User: Which surface of the target, a CoA-binding protein, does this 65-residue minibinder cover?

Target: MKNLDQQNTIKEILAKCETIAVVGFSRRQTRAGYYVPAYLHEHGYRIIPVNPYLDEALGVKAYSDLISIPDPVDLVLLFQRSEKVPPFVDQAIEIGAKALWMQSGIYNEAAAAEARSAGLDVVMNACMMVEHRRWVVYR

Starting binder: NSEFSEKEAEMLAEMMVMMMFLEDFLKILRRLIREGTPEDVREFTRDFMEDLEREFGGLLEELAQ

The two are predicted to dock like this:
């Protein structure tokens, strides 16, 4: 099982975050970068796709980068390789995000420490779809 | 005893989560069989099996005992 600190952080995010910017949103429905945000969209979260090669996804406008999003963002959800994470920490801080979530297989301790220092909640190496289902079952 | 019962309840809850995850997998897989390619199926199945092991490998080991 996951450690208790991350479990508590996960529960807080699932309960409180409404608007999720998805970096590395995939147009391919077979990729976690598509089906995880699609799941969250179906379960009441507002998804803002972020991918420079997309104009729209899930029936909503996509943005080329985090900085260009005109609306407040609660959570930045990353489908980027672990070594690509650090620039997105800086961007998440700049746009005033409350949390940063690195999907399954993605983790960067230095980036997490930087984000936490700036006051963000951080989750690493977890699937938000699986955690949302777990949260529903355990409540 | 209550400690033993709590562990059983946690296992059942985790089994429910795993079954919901498997249900999601089956939905996507059925679409891929109809509309995708053999490579789509192979790639998705590989990724899913890795996620399943990552998320539920410990549960599967406990159930095997």

Expert: Its two helices cover the target's R28–R31 loop, nearby Y35, and a helical stretch from M129 to Y138 that mixes hydrophobic side chains with arginines. All structures and outcomes here are computed, not measured. Each candidate is made from, and compared with, the best design so far, called the reference.

User: Binder E43 forms salt bridges with target R28 and R31, and F44 rests against target T30 and Y35. Where does E43Y/F44D stand?

Expert: Far behind the reference in predicted binding. No reliable pose emerges. Losing salt bridges and putting charge into a packed site could both hurt.

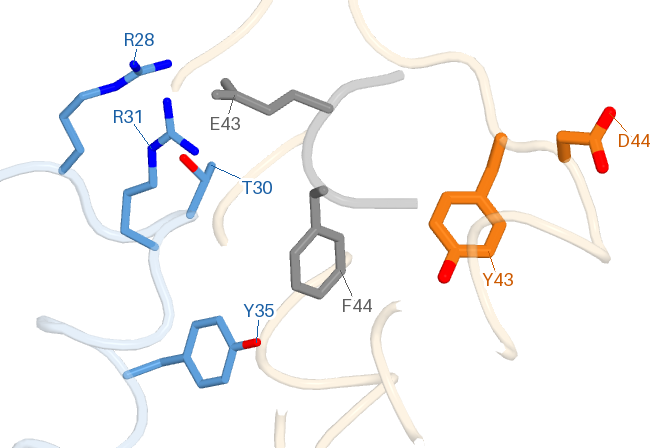
E43Y/F44D overlaid on the earlier pose near target R28, T30, R31 and Y35, with old side chains gray, new ones orange and target residues blue. These views use one predicted model apiece and draw its polar contacts as dashes; the text counts only contacts that most of the models share.

User: The binder's own R31 hydrogen-bonds to target Q29, and F56 touches target V130. Would R31K/F56I disrupt binding?

Expert: Yes, predicted binding suffers. The pose is uncertain, so contacts cannot tell us which mutation is responsible.

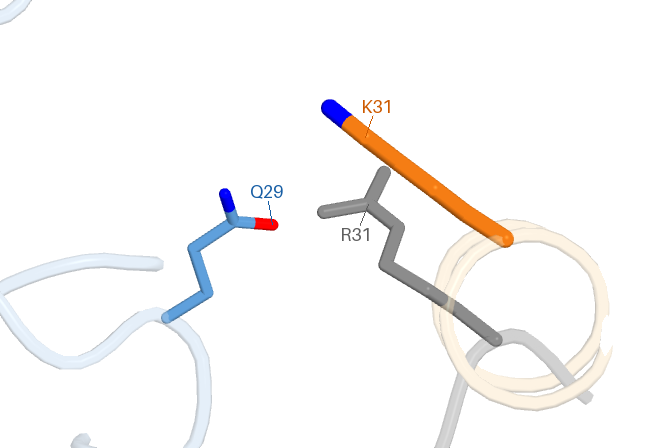
Binder R31K beside target Q29.

User: Binder D47 pairs with target R31. Is R31L/D47P, which also replaces that partner of target Q29, predicted to bind better?

Expert: No, predicted worse. The pose changes, with L31 against target Q29 and T30, and P47 against target V130. Proline may distort the second helix.

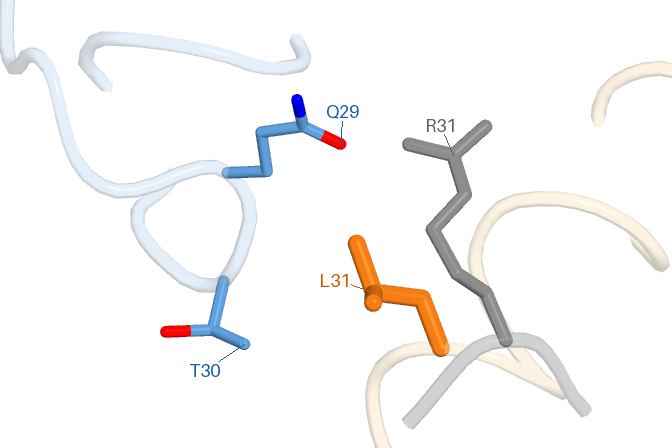
Binder R31L beside target Q29 and T30.

User: Binder M20 lies against target R133 and V137, and R54 against target S104. What does M20Y/R54S do?

Expert: Nothing notable; predicted binding holds steady. Tyrosine keeps methionine's partners, while serine lets go of the target, suggesting R54's contact is dispensable here. The starting design remains the reference.

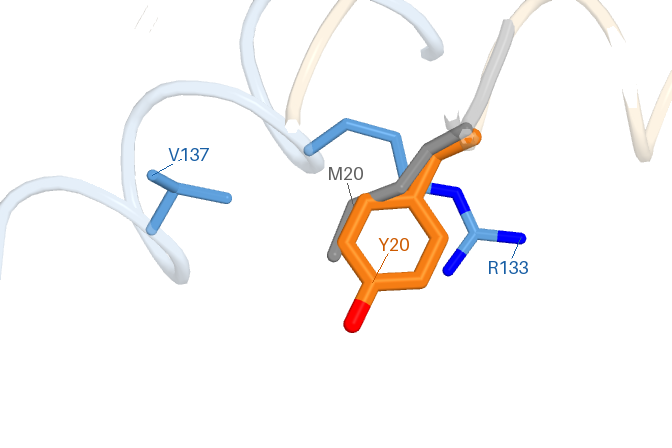
M20Y beside target R133 and V137.

User: Would F56M alone, changing the ring that meets target V130, make a stronger or weaker candidate?

Expert: Weaker, the prediction suggests. No dependable pose results, but both methionine and isoleucine here accompany setbacks, hinting that a broad aromatic face covers the valine better.

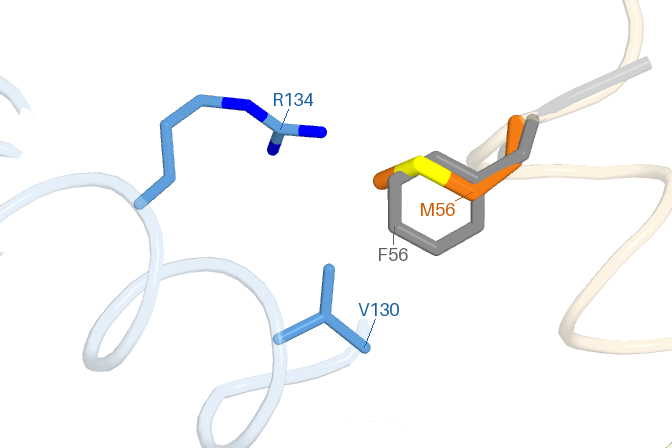
F56M near target V130 and R134.

User: Binder L32 touches target T30, and M20 still meets target R133 and V137. Is M20G/L32F worse than the reference?

Expert: No, it is predicted to bind better, and becomes the reference. F32 spans target Q29 and T30, while G20 only grazes target R133. Binder D40 and E43 also gain contacts with T30. A closer fit at the loop may explain the gain, though neither mutation is isolated.

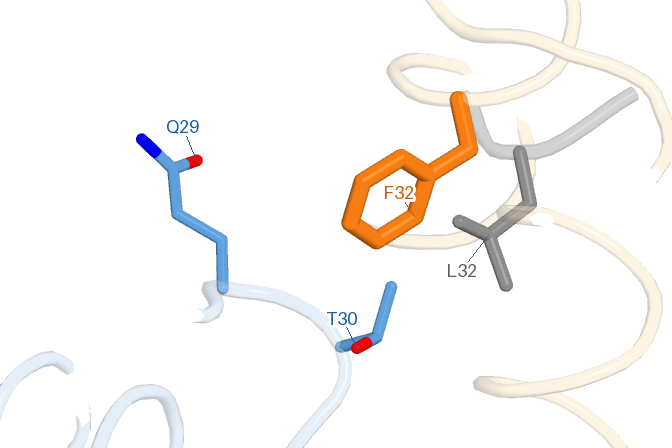
L32F beside target Q29 and T30.

User: Binder D51 hydrogen-bonds to target Y35. Where does D51H stand?

Expert: Ahead of the reference in predicted binding, so it is carried forward. Histidine keeps the hydrogen bond and adds packing against target C127. Its ring probably suits a site offering both a polar partner and nonpolar surface.

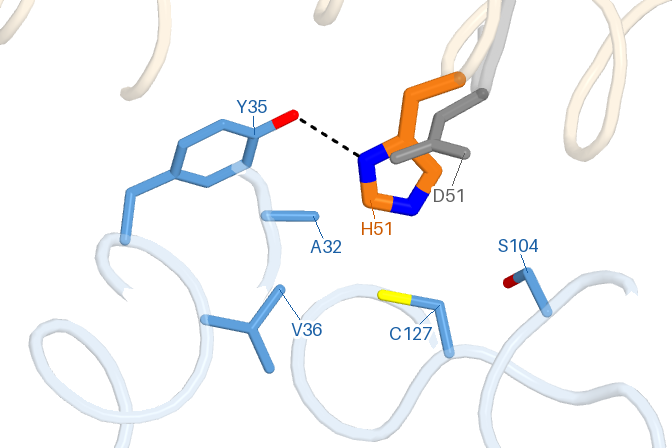
D51H among target A32, Y35, V36, S104 and C127.

User: Binder A13 sits against target Y138, and F48 brushes target Y35. Would A13L/F48L disrupt binding?

Expert: Yes, severely, in the prediction. L13 meets target R139 instead, and L48 has no lasting contact. Binder E14 loses its hydrogen bond to target Y138, and V17 leaves target V137. The bulkier L13 may displace this end, although losing F48 could also unsettle the binder.

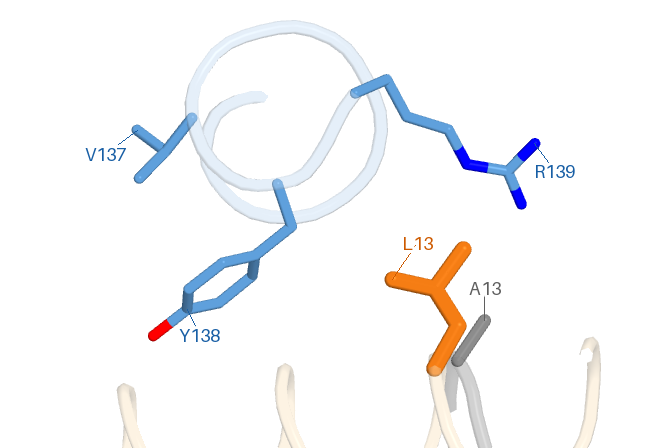
A13L near target V137, Y138 and R139.

User: Binder E10 grazes target Y138, and F21 covers target M129 and V130. Is E10W/F21Q predicted to be the better binder?

Expert: No, predicted far worse. W10 finds no steady partner. Q21 keeps both neighbors, but a polar amide probably suits them poorly. Contacts with target V137 and Y138 also disappear, and either mutation could contribute.

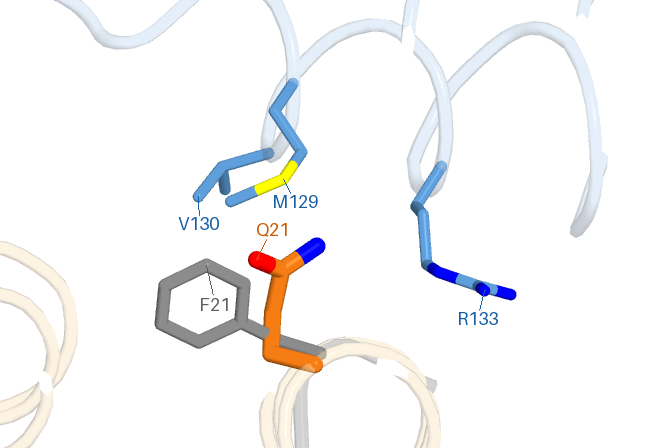
F21Q near target M129, V130 and R133.

User: Binder F32 spans target Q29 and T30. What does reverting it with F32L do?

Expert: Nothing notable to modelled binding, although leucine only skims target T30. The earlier gain may therefore owe more to M20G than the contacts suggest. The reference keeps F32.

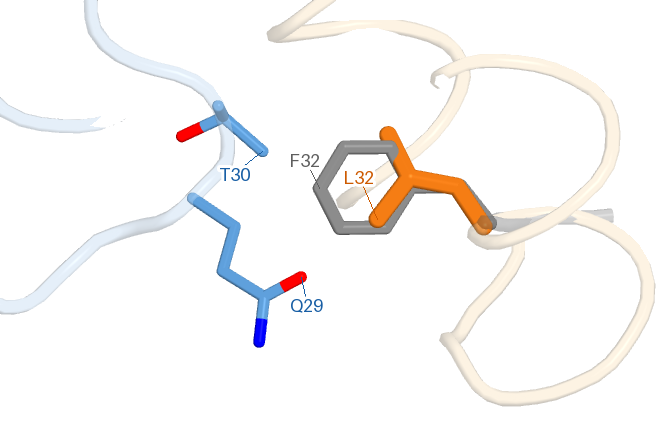
F32L beside target Q29 and T30.

User: Binder A13 and M16 touch target Y138 and V137, respectively. Would A13G/M16Q be stronger or weaker?

Expert: Neither; it is predicted equivalent and is not kept. Glycine brushes both target residues, and glutamine still rests on V137. These positions seem to tolerate a smaller and a more polar residue, respectively.

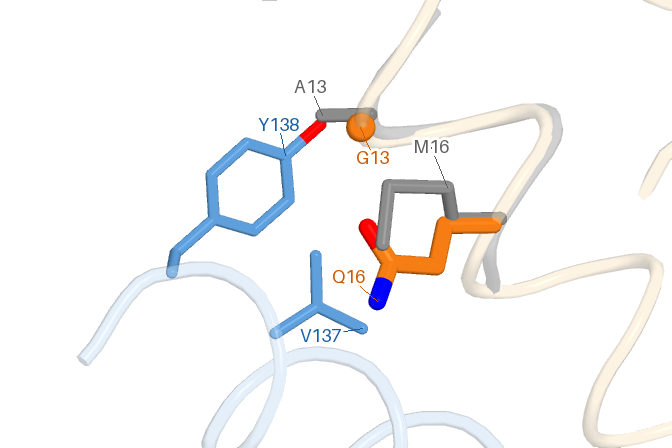
A13G/M16Q beside target V137 and Y138.

User: Binder F44 lies against target T30 and Y35. Is F44T worse than the reference?

Expert: Yes, predicted binding is far worse. Threonine hardly reaches T30 and loses Y35. Binder D47 and H51 gain packing against that tyrosine without rescuing the result. This single mutation suggests that a large side chain must bridge the target's loop and helix.

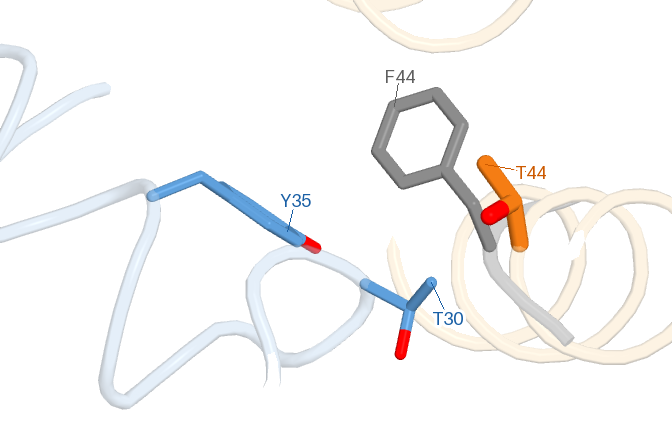
F44T beside target T30 and Y35.

User: Binder E14 makes a salt bridge with target R134 and a hydrogen bond to target Y138. Where does E14A stand?

Expert: Far behind the reference in computed binding. Alanine keeps neither interaction, so glutamate's reach and negative charge probably anchor this end of the interface.

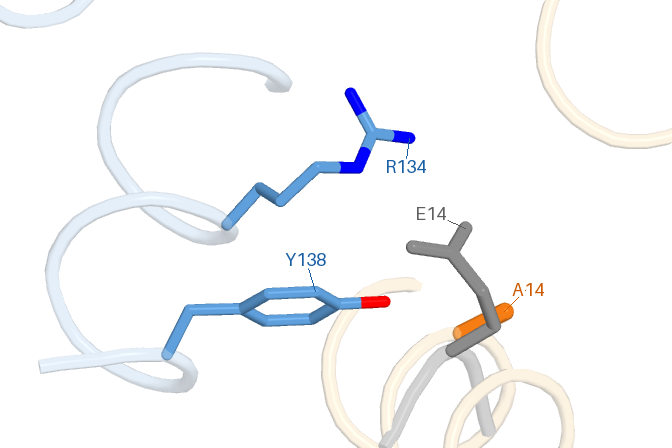
E14A beside target R134 and Y138.

User: Binder G20 skims target R133, while E55 hydrogen-bonds to target S104 and touches target C127 and V130. Would G20P/E55K disrupt binding?

Expert: Yes, a large loss is predicted, with no trustworthy pose. Proline could kink the first helix, and lysine brings positive charge toward an arginine-bearing surface. Their effects cannot be separated.

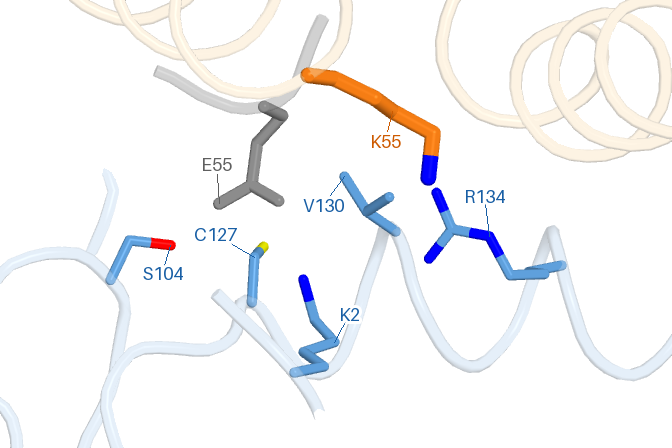
E55K overlaid on the earlier pose near target K2, S104, C127, V130 and R134.

User: Binder R54 now touches target S104 and G105, and F44 still bridges target T30 and Y35. Is F44S/R54S predicted to bind better?

Expert: No, predicted far worse. S44 hydrogen-bonds to T30 but misses Y35, S54 makes only glancing contacts, and several contacts with target V137 and Y138 vanish. Since R54S is tolerated in an earlier pair and F44T is costly alone, the missing ring is the likelier cause.

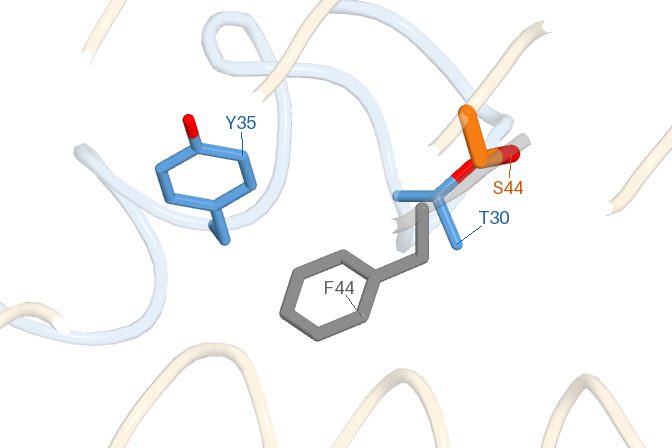
F44S beside target T30 and Y35.

User: Binder E14 holds target R134 and Y138, and M16 meets target V137. What does E14A/M16Y do?

Expert: It greatly weakens predicted binding. Y16 keeps the valine contact, but A14 again has no stable partner. A nearby aromatic apparently cannot make up for the glutamate.

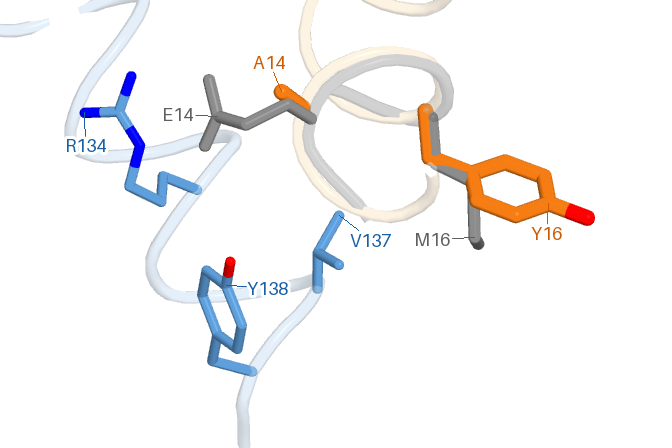
E14A/M16Y near target R134, V137 and Y138.

User: Binder F25 has no steady target contact, while D47 pairs with target R31 and hydrogen-bonds to target Y35 and the A32 backbone. Would F25M/D47N be stronger or weaker?

Expert: Stronger, by prediction, and both mutations are kept. M25 reaches target Y35 and M129, and N47 hydrogen-bonds to the target's T30 backbone. Binder H51 shifts its packing from target C127 to Y35. Flexible methionine may fill space the rigid ring cannot, offsetting the lost salt bridge, but neither mutation is tested alone.

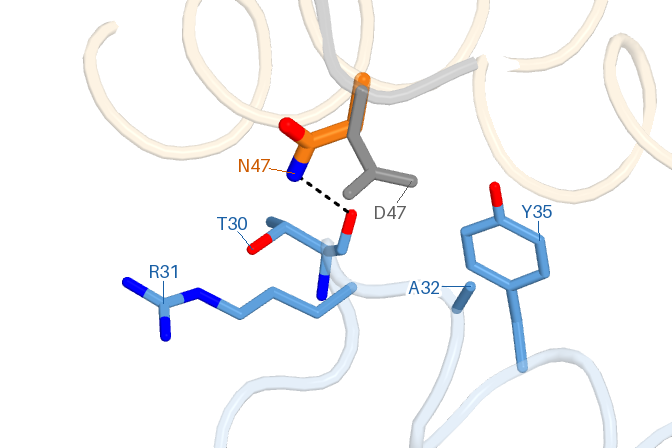
D47N near target T30, R31, A32 and Y35.

User: Which design is best overall?

Expert: The one carrying M20G/F25M/L32F/D47N/D51H, which has a confidently modelled interface and is predicted to bind far better than the start.

Its sequence: NSEFSEKEAEMLAEMMVMMGFLEDMLKILRRFIREGTPEDVREFTRNFMEHLEREFGGLLEELAQ

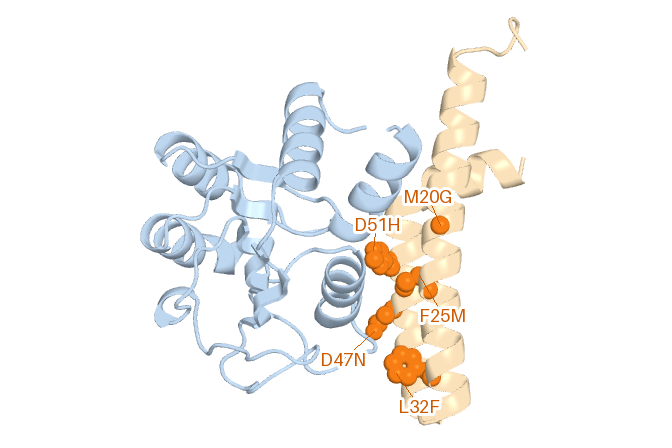
The final complex, target pale blue and binder pale orange, with side chains that differ from the start as orange spheres.

User: What does this target want from a binder?

Expert: The predictions most clearly favor glutamate at binder position 14 for target R134 and Y138, and phenylalanine at 44 for target T30 and Y35. They also favor phenylalanine at 56 over target V130 and histidine at 51 beside target Y35. Paired mutations give less direct support to hydrophobic F21 and M25, neutral polar N47, and small residues at 13 and 20. Binder positions 16, 32 and 54 appear more forgiving.

The predictions argue against small or charged residues at 44 and against removing the carboxylate at 14. Less certainly, they disfavor prolines within the helices, extra bulk at 13 and positive charge at 55.